User: What chemical problem does this site on a putative transcriptional regulator from Desulfovibrionaceae pose for a binder?

Model: The surface mixes acidic, basic and aromatic side chains across helices, strands and loops. A binder has to cover the nonpolar parts while compensating any polar group it takes out of water. Every structure and binding effect here is a computed prediction, with no experimental measurement behind it.

User: The target sequence is: MKDTIKRIVAVQAAEAPYTVAVTWEGGQSIRVDLGSLLGRTPVFAPLREASLFRQVQVGEDGWEIVWPGSEDLAVDAHHLARLAMEQSGEAMPPETFRAWRAAHGLSLTRAAQVLGLSRRTVAYYESGARVIPKVVRLACKGAETELRA

The starting design, a 63-residue minibinder, is: MLTRKERKIIFYSNKFLSQILEENGDDLSDDEILEKIYEKVKKNLDLGMSYEKYKELIKSVFQ

Structure prediction before any mutation:
């Protein structure tokens, strides 16, 4: 039985601004742009300084990446993996899913019925506990004709 | 912002959620899932947190 959340084995700042290259267990390496996260997270303000940003390190047991100076300067592996999938176009952001459901006046239960999913799955998508696969994004768009009727 | 300890708890909670859902499908109630996650987190971390306090943390993060 395999863990759906992999640990981080290496990280380094990339040449692009606010971007890290994250290497996961199994050797996969992916670039993750943290610019949006830095912009919406006030405690991350020091990371806008390139000299500090470049000091990124893998945290204990690979469950997060960290920067020196504060325990608050950290991003966990689950969040990084989700951002990587969103930026590659393989995952739908939770906030986009919430916006779609709200725009159509749907309860969690009705959204689940429309999409052919369990209510529990929809709740996990909106909380970010489970990554939202691309096929769900397509189903949301495909369902709009039915919802307008 | 969550403390470092709270972030670690949340990370392992998400990991164990995936394992529990894979093992049990949708056969468990939400409370049964949460209790199973709590027991796994408690075994893997020096948690020092009651189940009631753990539930409050999870609810505050995943509303």
């Amino acid at each position: 039985m395999k863990d759906t959340i992999k640990r981080i084995v290496a990280v380094q700042a990339a040449e692009a601004p606010y971007t890290v290259a994250v290497t996961w267990e199994g050797g996969q390496s992916i670039r993750v742009d943290l610019g949006s996260l830095l912009g919406r997270t006030p405690v991350f303000a020091p990371l806008r300084e390139a000299s500090l940003f470049r000091q990124v390190q893998v945290g204990e047991d690979g469950w997060e990446i960290v920067w020196p100076g504060s325990e608050d300067l950290a991003v966990d592996a689950h969040h990084l993996a989700r951002l990587a999938m969103e930026q590659s176009g393989e995952a739908m952001p939770p906030e986009t899913f919430r916006a779609w459901r709200a725009a159509h006046g749907l309860s969690l239960t009705r959204a689940a019925q429309v999409l052919g999913l369990s209510r529990r799955t929809v709740a996990y998508y909106e909380s970010g506990a489970r990554v939202i696969p691309k096929v769900v994004r397509l189903a949301c768009k495909g369902a709009e004709t039915e919802l307008r009727a | 912002m969550l403390t470092r300890k709270e972030r670690k708890i949340i990370f392992y909670s998400n990991k164990f959620l995936s394992q529990i859902l894979e093992e049990n499908g949708d056969d468990l109630s939400d409370d049964e899932i949460l209790e199973k996650i709590y027991e796994k987190v408690k075994k893997n971390l020096d948690l020092g947190m009651s189940y009631e306090k753990y539930k409050e943390l999870i609810k505050s993060v995943f509303q």

Each candidate mutates the parent, meaning the best binder so far. What's Leu17Ala likely to do to binding?

Model: Likely diminish it. Neither the starting design nor this candidate docks convincingly, so contacts cannot explain why. Alanine removes most of a hydrophobic side chain from helix 1, which may cost some packing.

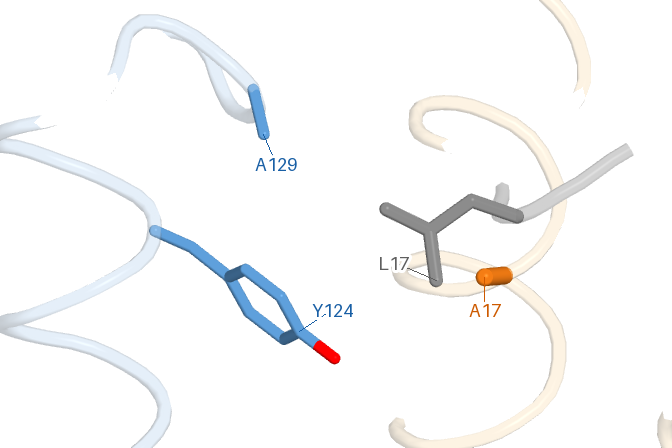
Leu17Ala near target Tyr124 and Ala129, with the old side chain gray, the new one orange and target residues blue. In every panel, a dashed line is a polar contact in that particular model; the discussion ignores those that don't recur across predictions.

User: Rate Leu28Gln: helps, hurts, or neutral?

Model: Hurts, by prediction. A nonpolar residue in a binder loop becomes polar, but with the placement uncertain before and after, the cause stays open.

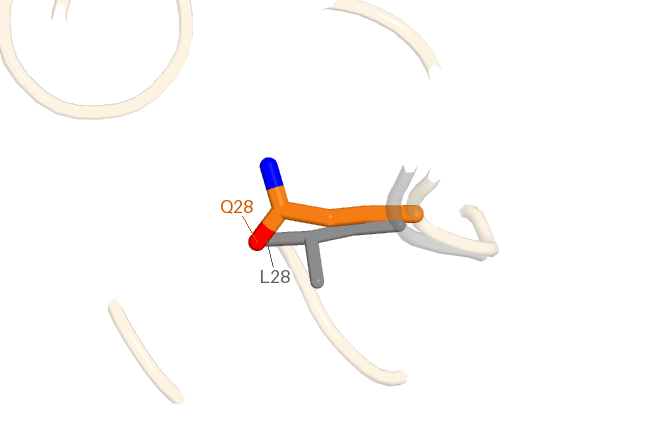
Leu28Gln, with the old binder laid onto the new pose and no target residue close enough to draw.

User: Is Lys8Ala harmful or helpful?

Model: Harmful, the predictions suggest. Helix 1 loses a long, positively charged side chain, though there is again no reliable complex in which to trace the effect.

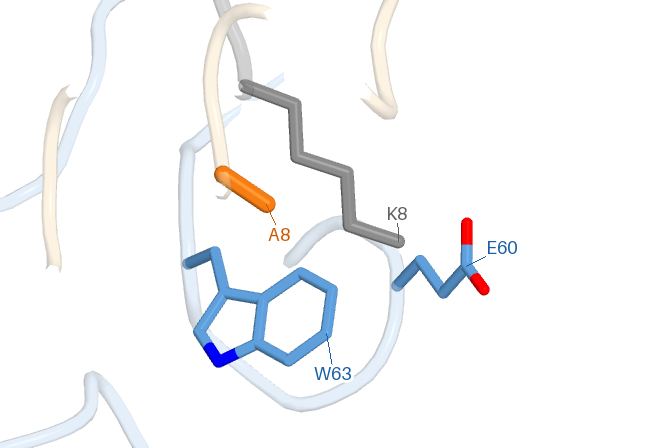
Lys8Ala near target Glu60 and Trp63.

User: What's Asn14Lys likely to do to binding?

Model: Likely enhance it. The binder now settles into a credible pose, with Lys14 on helix 1 lying against target His78 and Ala129. Lysine's long hydrocarbon stem may reach surface that asparagine cannot, while its charged tip can stay in water. This candidate becomes the parent.

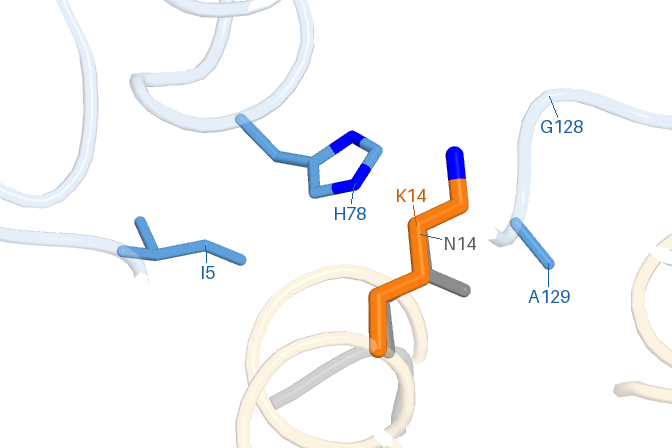
Asn14Lys with target Ile5, His78, Gly128 and Ala129.

User: Rate Arg7Trp/Leu28Asp: helps, hurts, or neutral?

Model: Hurts badly, in the model. In the parent, Arg7 on helix 1 rests on target Trp63 and hydrogen-bonds to the backbone of target Glu71, while the backbone of binder Leu28 hydrogen-bonds to target Arg120. The candidate has no dependable pose. Rigid tryptophan probably cannot mimic arginine's reach and hydrogen bonding, and aspartate might disturb the loop, but either could be responsible.

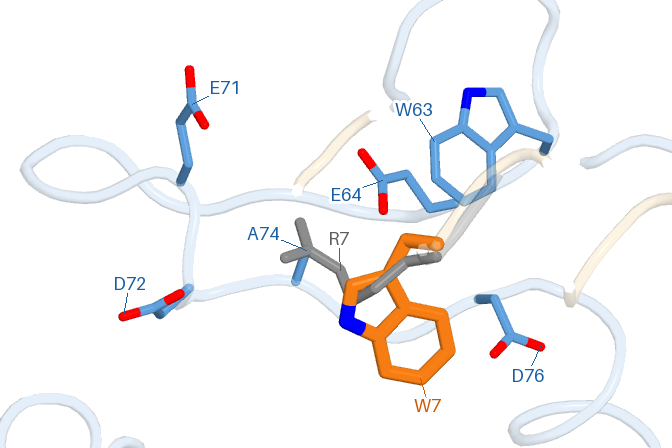
Arg7Trp, laid onto the parent's pose, with target Trp63, Glu64, Glu71 and Asp72.

User: Is Val61Ile/Phe62Met harmful or helpful?

Model: Neither, apparently: predicted binding is about the same, and the parent stays. Both sit on helix 3. Like valine, Ile61 touches target Ala129 and makes a backbone hydrogen bond to target Ser127. Met62 keeps phenylalanine's contact with target Tyr124 but loses the one with Ala129. Similar hydrophobic side chains seem acceptable here, at least as a pair.

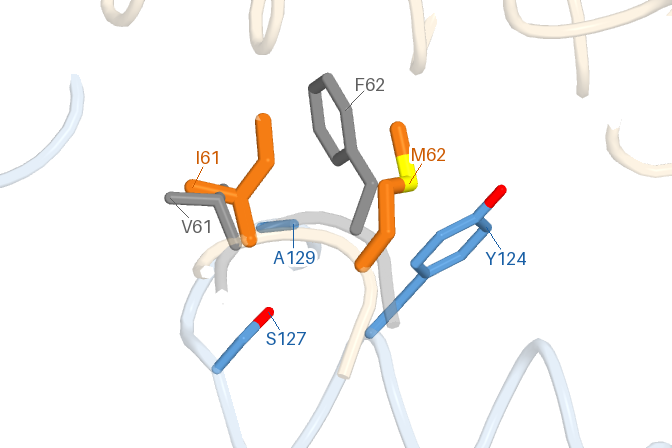
Val61Ile/Phe62Met with target Tyr124, Ser127 and Ala129.

User: What's Arg4His likely to do to binding?

Model: Likely diminish it. Arg4, early in helix 1, forms a salt bridge with target Glu64 and leans on target Glu71. Histidine instead hydrogen-bonds to Glu64 and touches target Trp63. Being shorter and mostly uncharged, it is probably a poorer partner for this acidic patch. Helix 3 shifts too: the backbone bond to target Ser127 passes from binder Val61 to Phe62, which loses contact with target Tyr124.

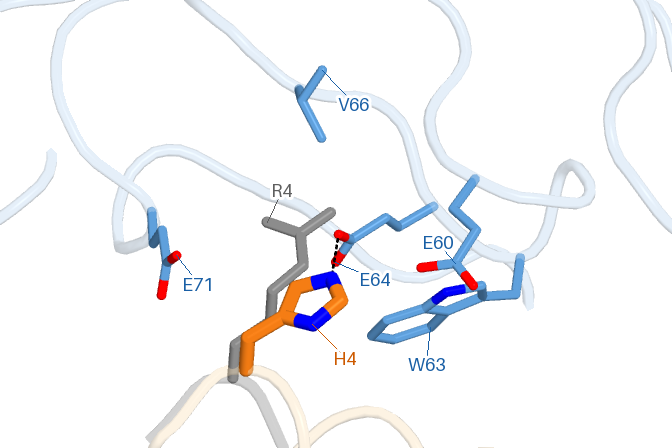
Arg4His with target Trp63, Glu64 and Glu71.

User: Rate Lys8Leu: helps, hurts, or neutral?

Model: Hurts, and the predicted loss is large. The parent's Lys8 pairs with target Asp61 and lies along target Trp63; with leucine, the binder has no clear placement. Leucine offers nonpolar surface but no charge. Since alanine also fares worse here, the salt bridge probably matters.

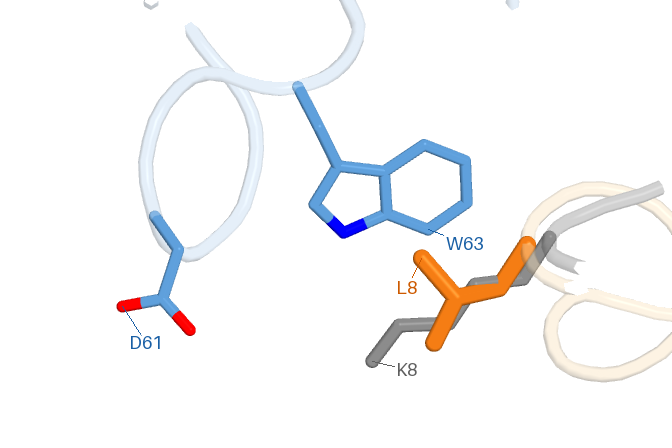
Lys8Leu with target Asp61 and Trp63.

User: Is Ile33Gln harmful or helpful?

Model: Very harmful, going by the predictions. Ile33 on helix 2 sits against target Arg120, and glutamine leaves the pose uncertain. Arginine has a nonpolar stem that isoleucine can cover, so a polar replacement may spoil that fit or loosen the binder's own helical packing.

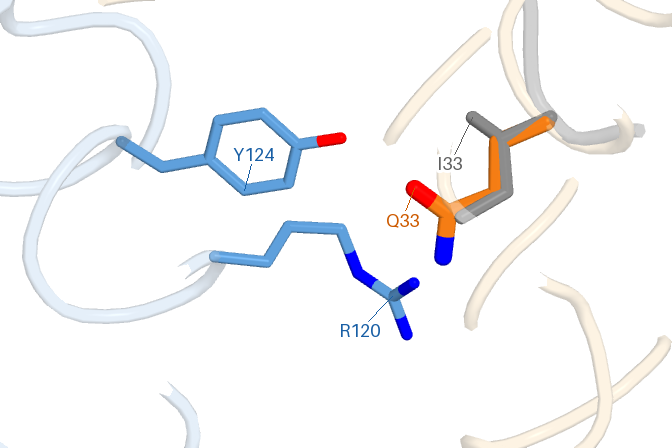
Ile33Gln, laid onto the parent's pose, with target Arg120 and Tyr124.

User: What's Arg7Gln/Leu28Glu likely to do to binding?

Model: Likely diminish it sharply. No trustworthy pose remains to support Arg7's contacts with target Trp63 and Glu71, or Leu28's with target Arg120. Glutamine is shorter than arginine and brings no positive charge to these acidic surroundings. However, Arg7 again changes together with Leu28, and the glutamine result at position 28 suggests that losing leucine carries its own cost.

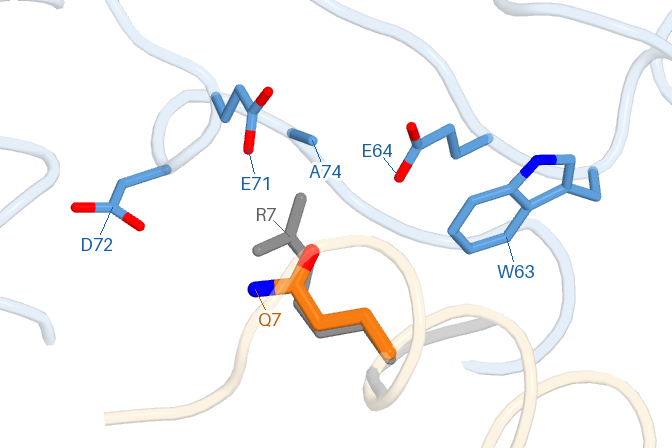
Arg7Gln, laid onto the parent's pose, with target Trp63, Glu64, Glu71 and Asp72.

User: Rate Asp30Asn: helps, hurts, or neutral?

Model: Neutral, as computed, so it is not kept. Asp30 on helix 2 forms a salt bridge with target Arg120, and asparagine replaces that with a hydrogen bond. A neutral polar partner seems sufficient.

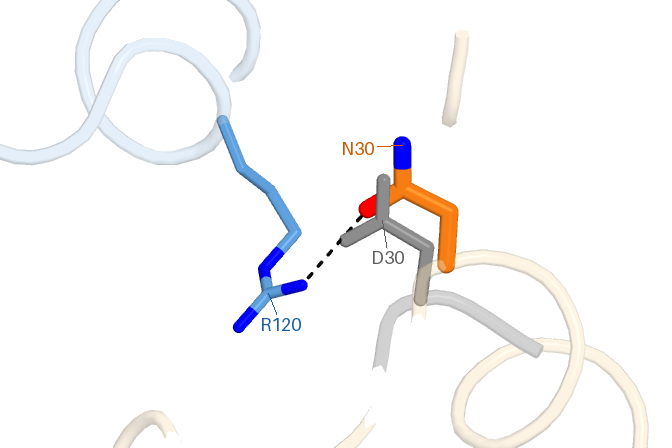
Asp30Asn with target Arg120.

User: Is Phe62Tyr harmful or helpful?

Model: Harmful, the model suggests. Phe62 nestles against target Tyr124 and Ala129, and with tyrosine the docking becomes unreliable. Methionine is tolerated here alongside Val61Ile, so the trouble may be the added hydroxyl, which needs both room and a polar partner.

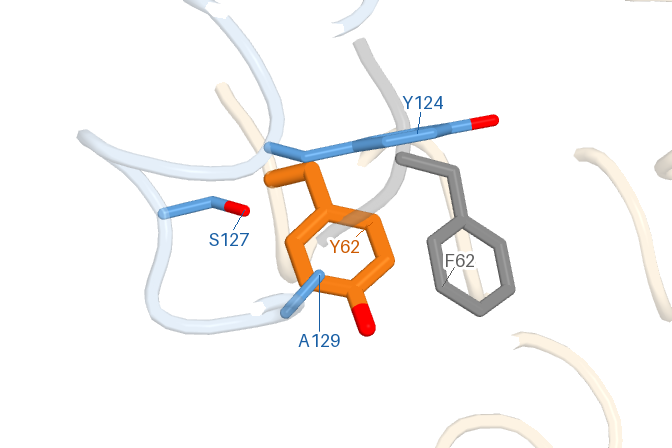
Phe62Tyr, laid onto the parent's pose, with target Tyr124, Ser127 and Ala129.

User: What's Lys8Met/Lys14Thr likely to do to binding?

Model: Likely diminish it greatly, leaving no convincing complex. Methionine resembles Lys8 in shape but cannot form its salt bridge with target Asp61. Short, branched threonine probably cannot span target His78 and Ala129 as Lys14 does. Both fit earlier results, but their shares of the loss are unknown.

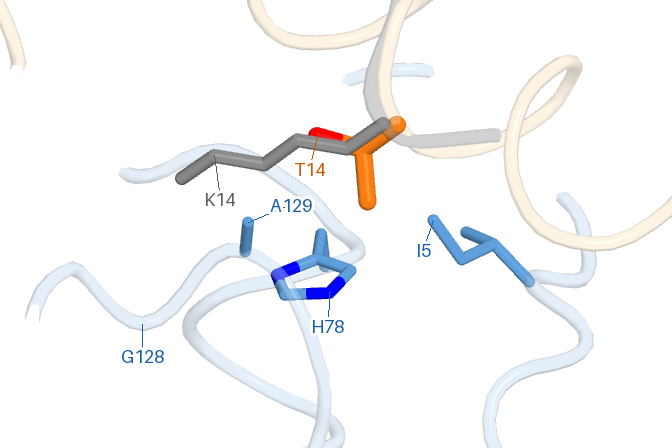
Lys14Thr, laid onto the parent's pose, with target Ile5, His78, Gly128 and Ala129.

User: Rate Asp26Ser: helps, hurts, or neutral?

Model: Neutral, by prediction, and the parent stands. Asp26, in a binder loop, forms a salt bridge with target Arg120, which serine only grazes. The pairing may be worth little because it is exposed to water, or because binder Asp30 still engages the same arginine.

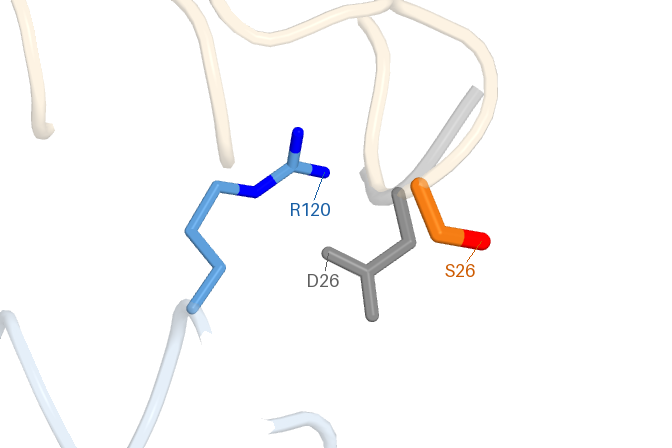
Asp26Ser with target Arg120.

User: Is Lys14Glu/Phe62Ile harmful or helpful?

Model: Severely harmful, according to the predictions. The parent's Lys14 touches target His78 and Ala129, and its Phe62 touches target Tyr124 and Ala129; the candidate finds no secure pose. Glutamate shortens one side chain and reverses its charge, while isoleucine may lack the reach of phenylalanine or methionine. Neither can be blamed alone.

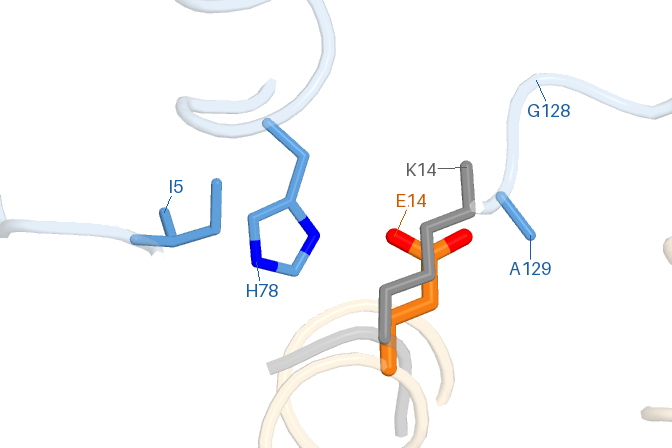
Lys14Glu with target Ile5, His78, Gly128 and Ala129.

User: What's Phe11Tyr/Ser18Glu likely to do to binding?

Model: Likely enhance it greatly, and this becomes the parent. Both lie on helix 1. Tyr11 keeps phenylalanine's packing against target Trp63, Asp76, Ala77 and His78, though it no longer touches target Ile5. Ser18 only brushes target Thr4, whereas Glu18 hydrogen-bonds to His78. Binder Lys15 also comes to rest on His78, while binder Val61 loses its backbone bond to target Ser127.

Fuller engagement of His78 may explain the gain, and tyrosine's hydroxyl may suit this partly polar spot, but neither mutation is tested separately.

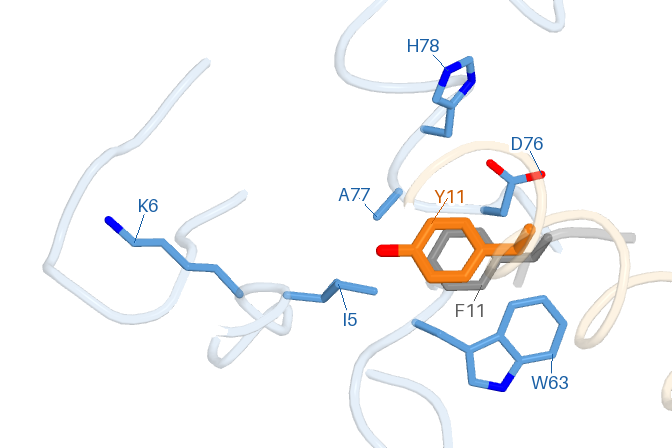
Phe11Tyr with target Ile5, Trp63, Asp76, Ala77 and His78.

User: Which design comes out best overall?

Model: The one carrying Phe11Tyr/Asn14Lys/Ser18Glu. It has a confidently modelled interface and is predicted to bind far better than the starting design.

Its sequence is: MLTRKERKIIYYSKKFLEQILEENGDDLSDDEILEKIYEKVKKNLDLGMSYEKYKELIKSVFQ

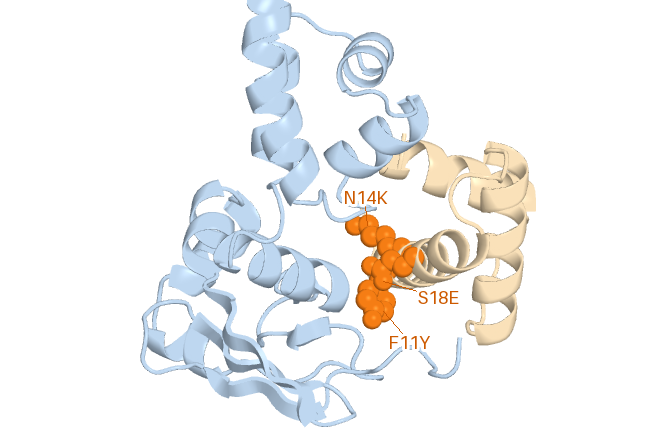
The whole final complex, with the target pale blue, the binder pale orange and side chains that differ from the start as orange spheres.

User: What does this target want from a binder?

Model: The predictions favor long, positive side chains early in helix 1. In the final model, binder Arg4, Arg7 and Lys8 pair with target Glu64, Asp72 and Asp61 respectively, and Arg7 and Lys8 also cover target Trp63. Further along, they favor the combination of aromatic Tyr11, long Lys14 and hydrogen-bonding Glu18 around target His78.

Hydrophobic residues carry much of the rest: binder Leu17, Leu21 and Phe62 meet target Tyr124, and binder Ile33 meets target Arg120. Binder Tyr12 and Phe16 cover target Ile5, though they are untested, as is Leu21. The charge at either binder position 26 or 30 looks dispensable, one at a time.

The predictions argue against removing the positive charge at binder positions 4 or 8, shrinking Leu17, making Leu28 or Ile33 polar, or adding a hydroxyl to Phe62. Arg7 and Lys14 also look worth keeping, although the candidates that replace them all carry a second mutation.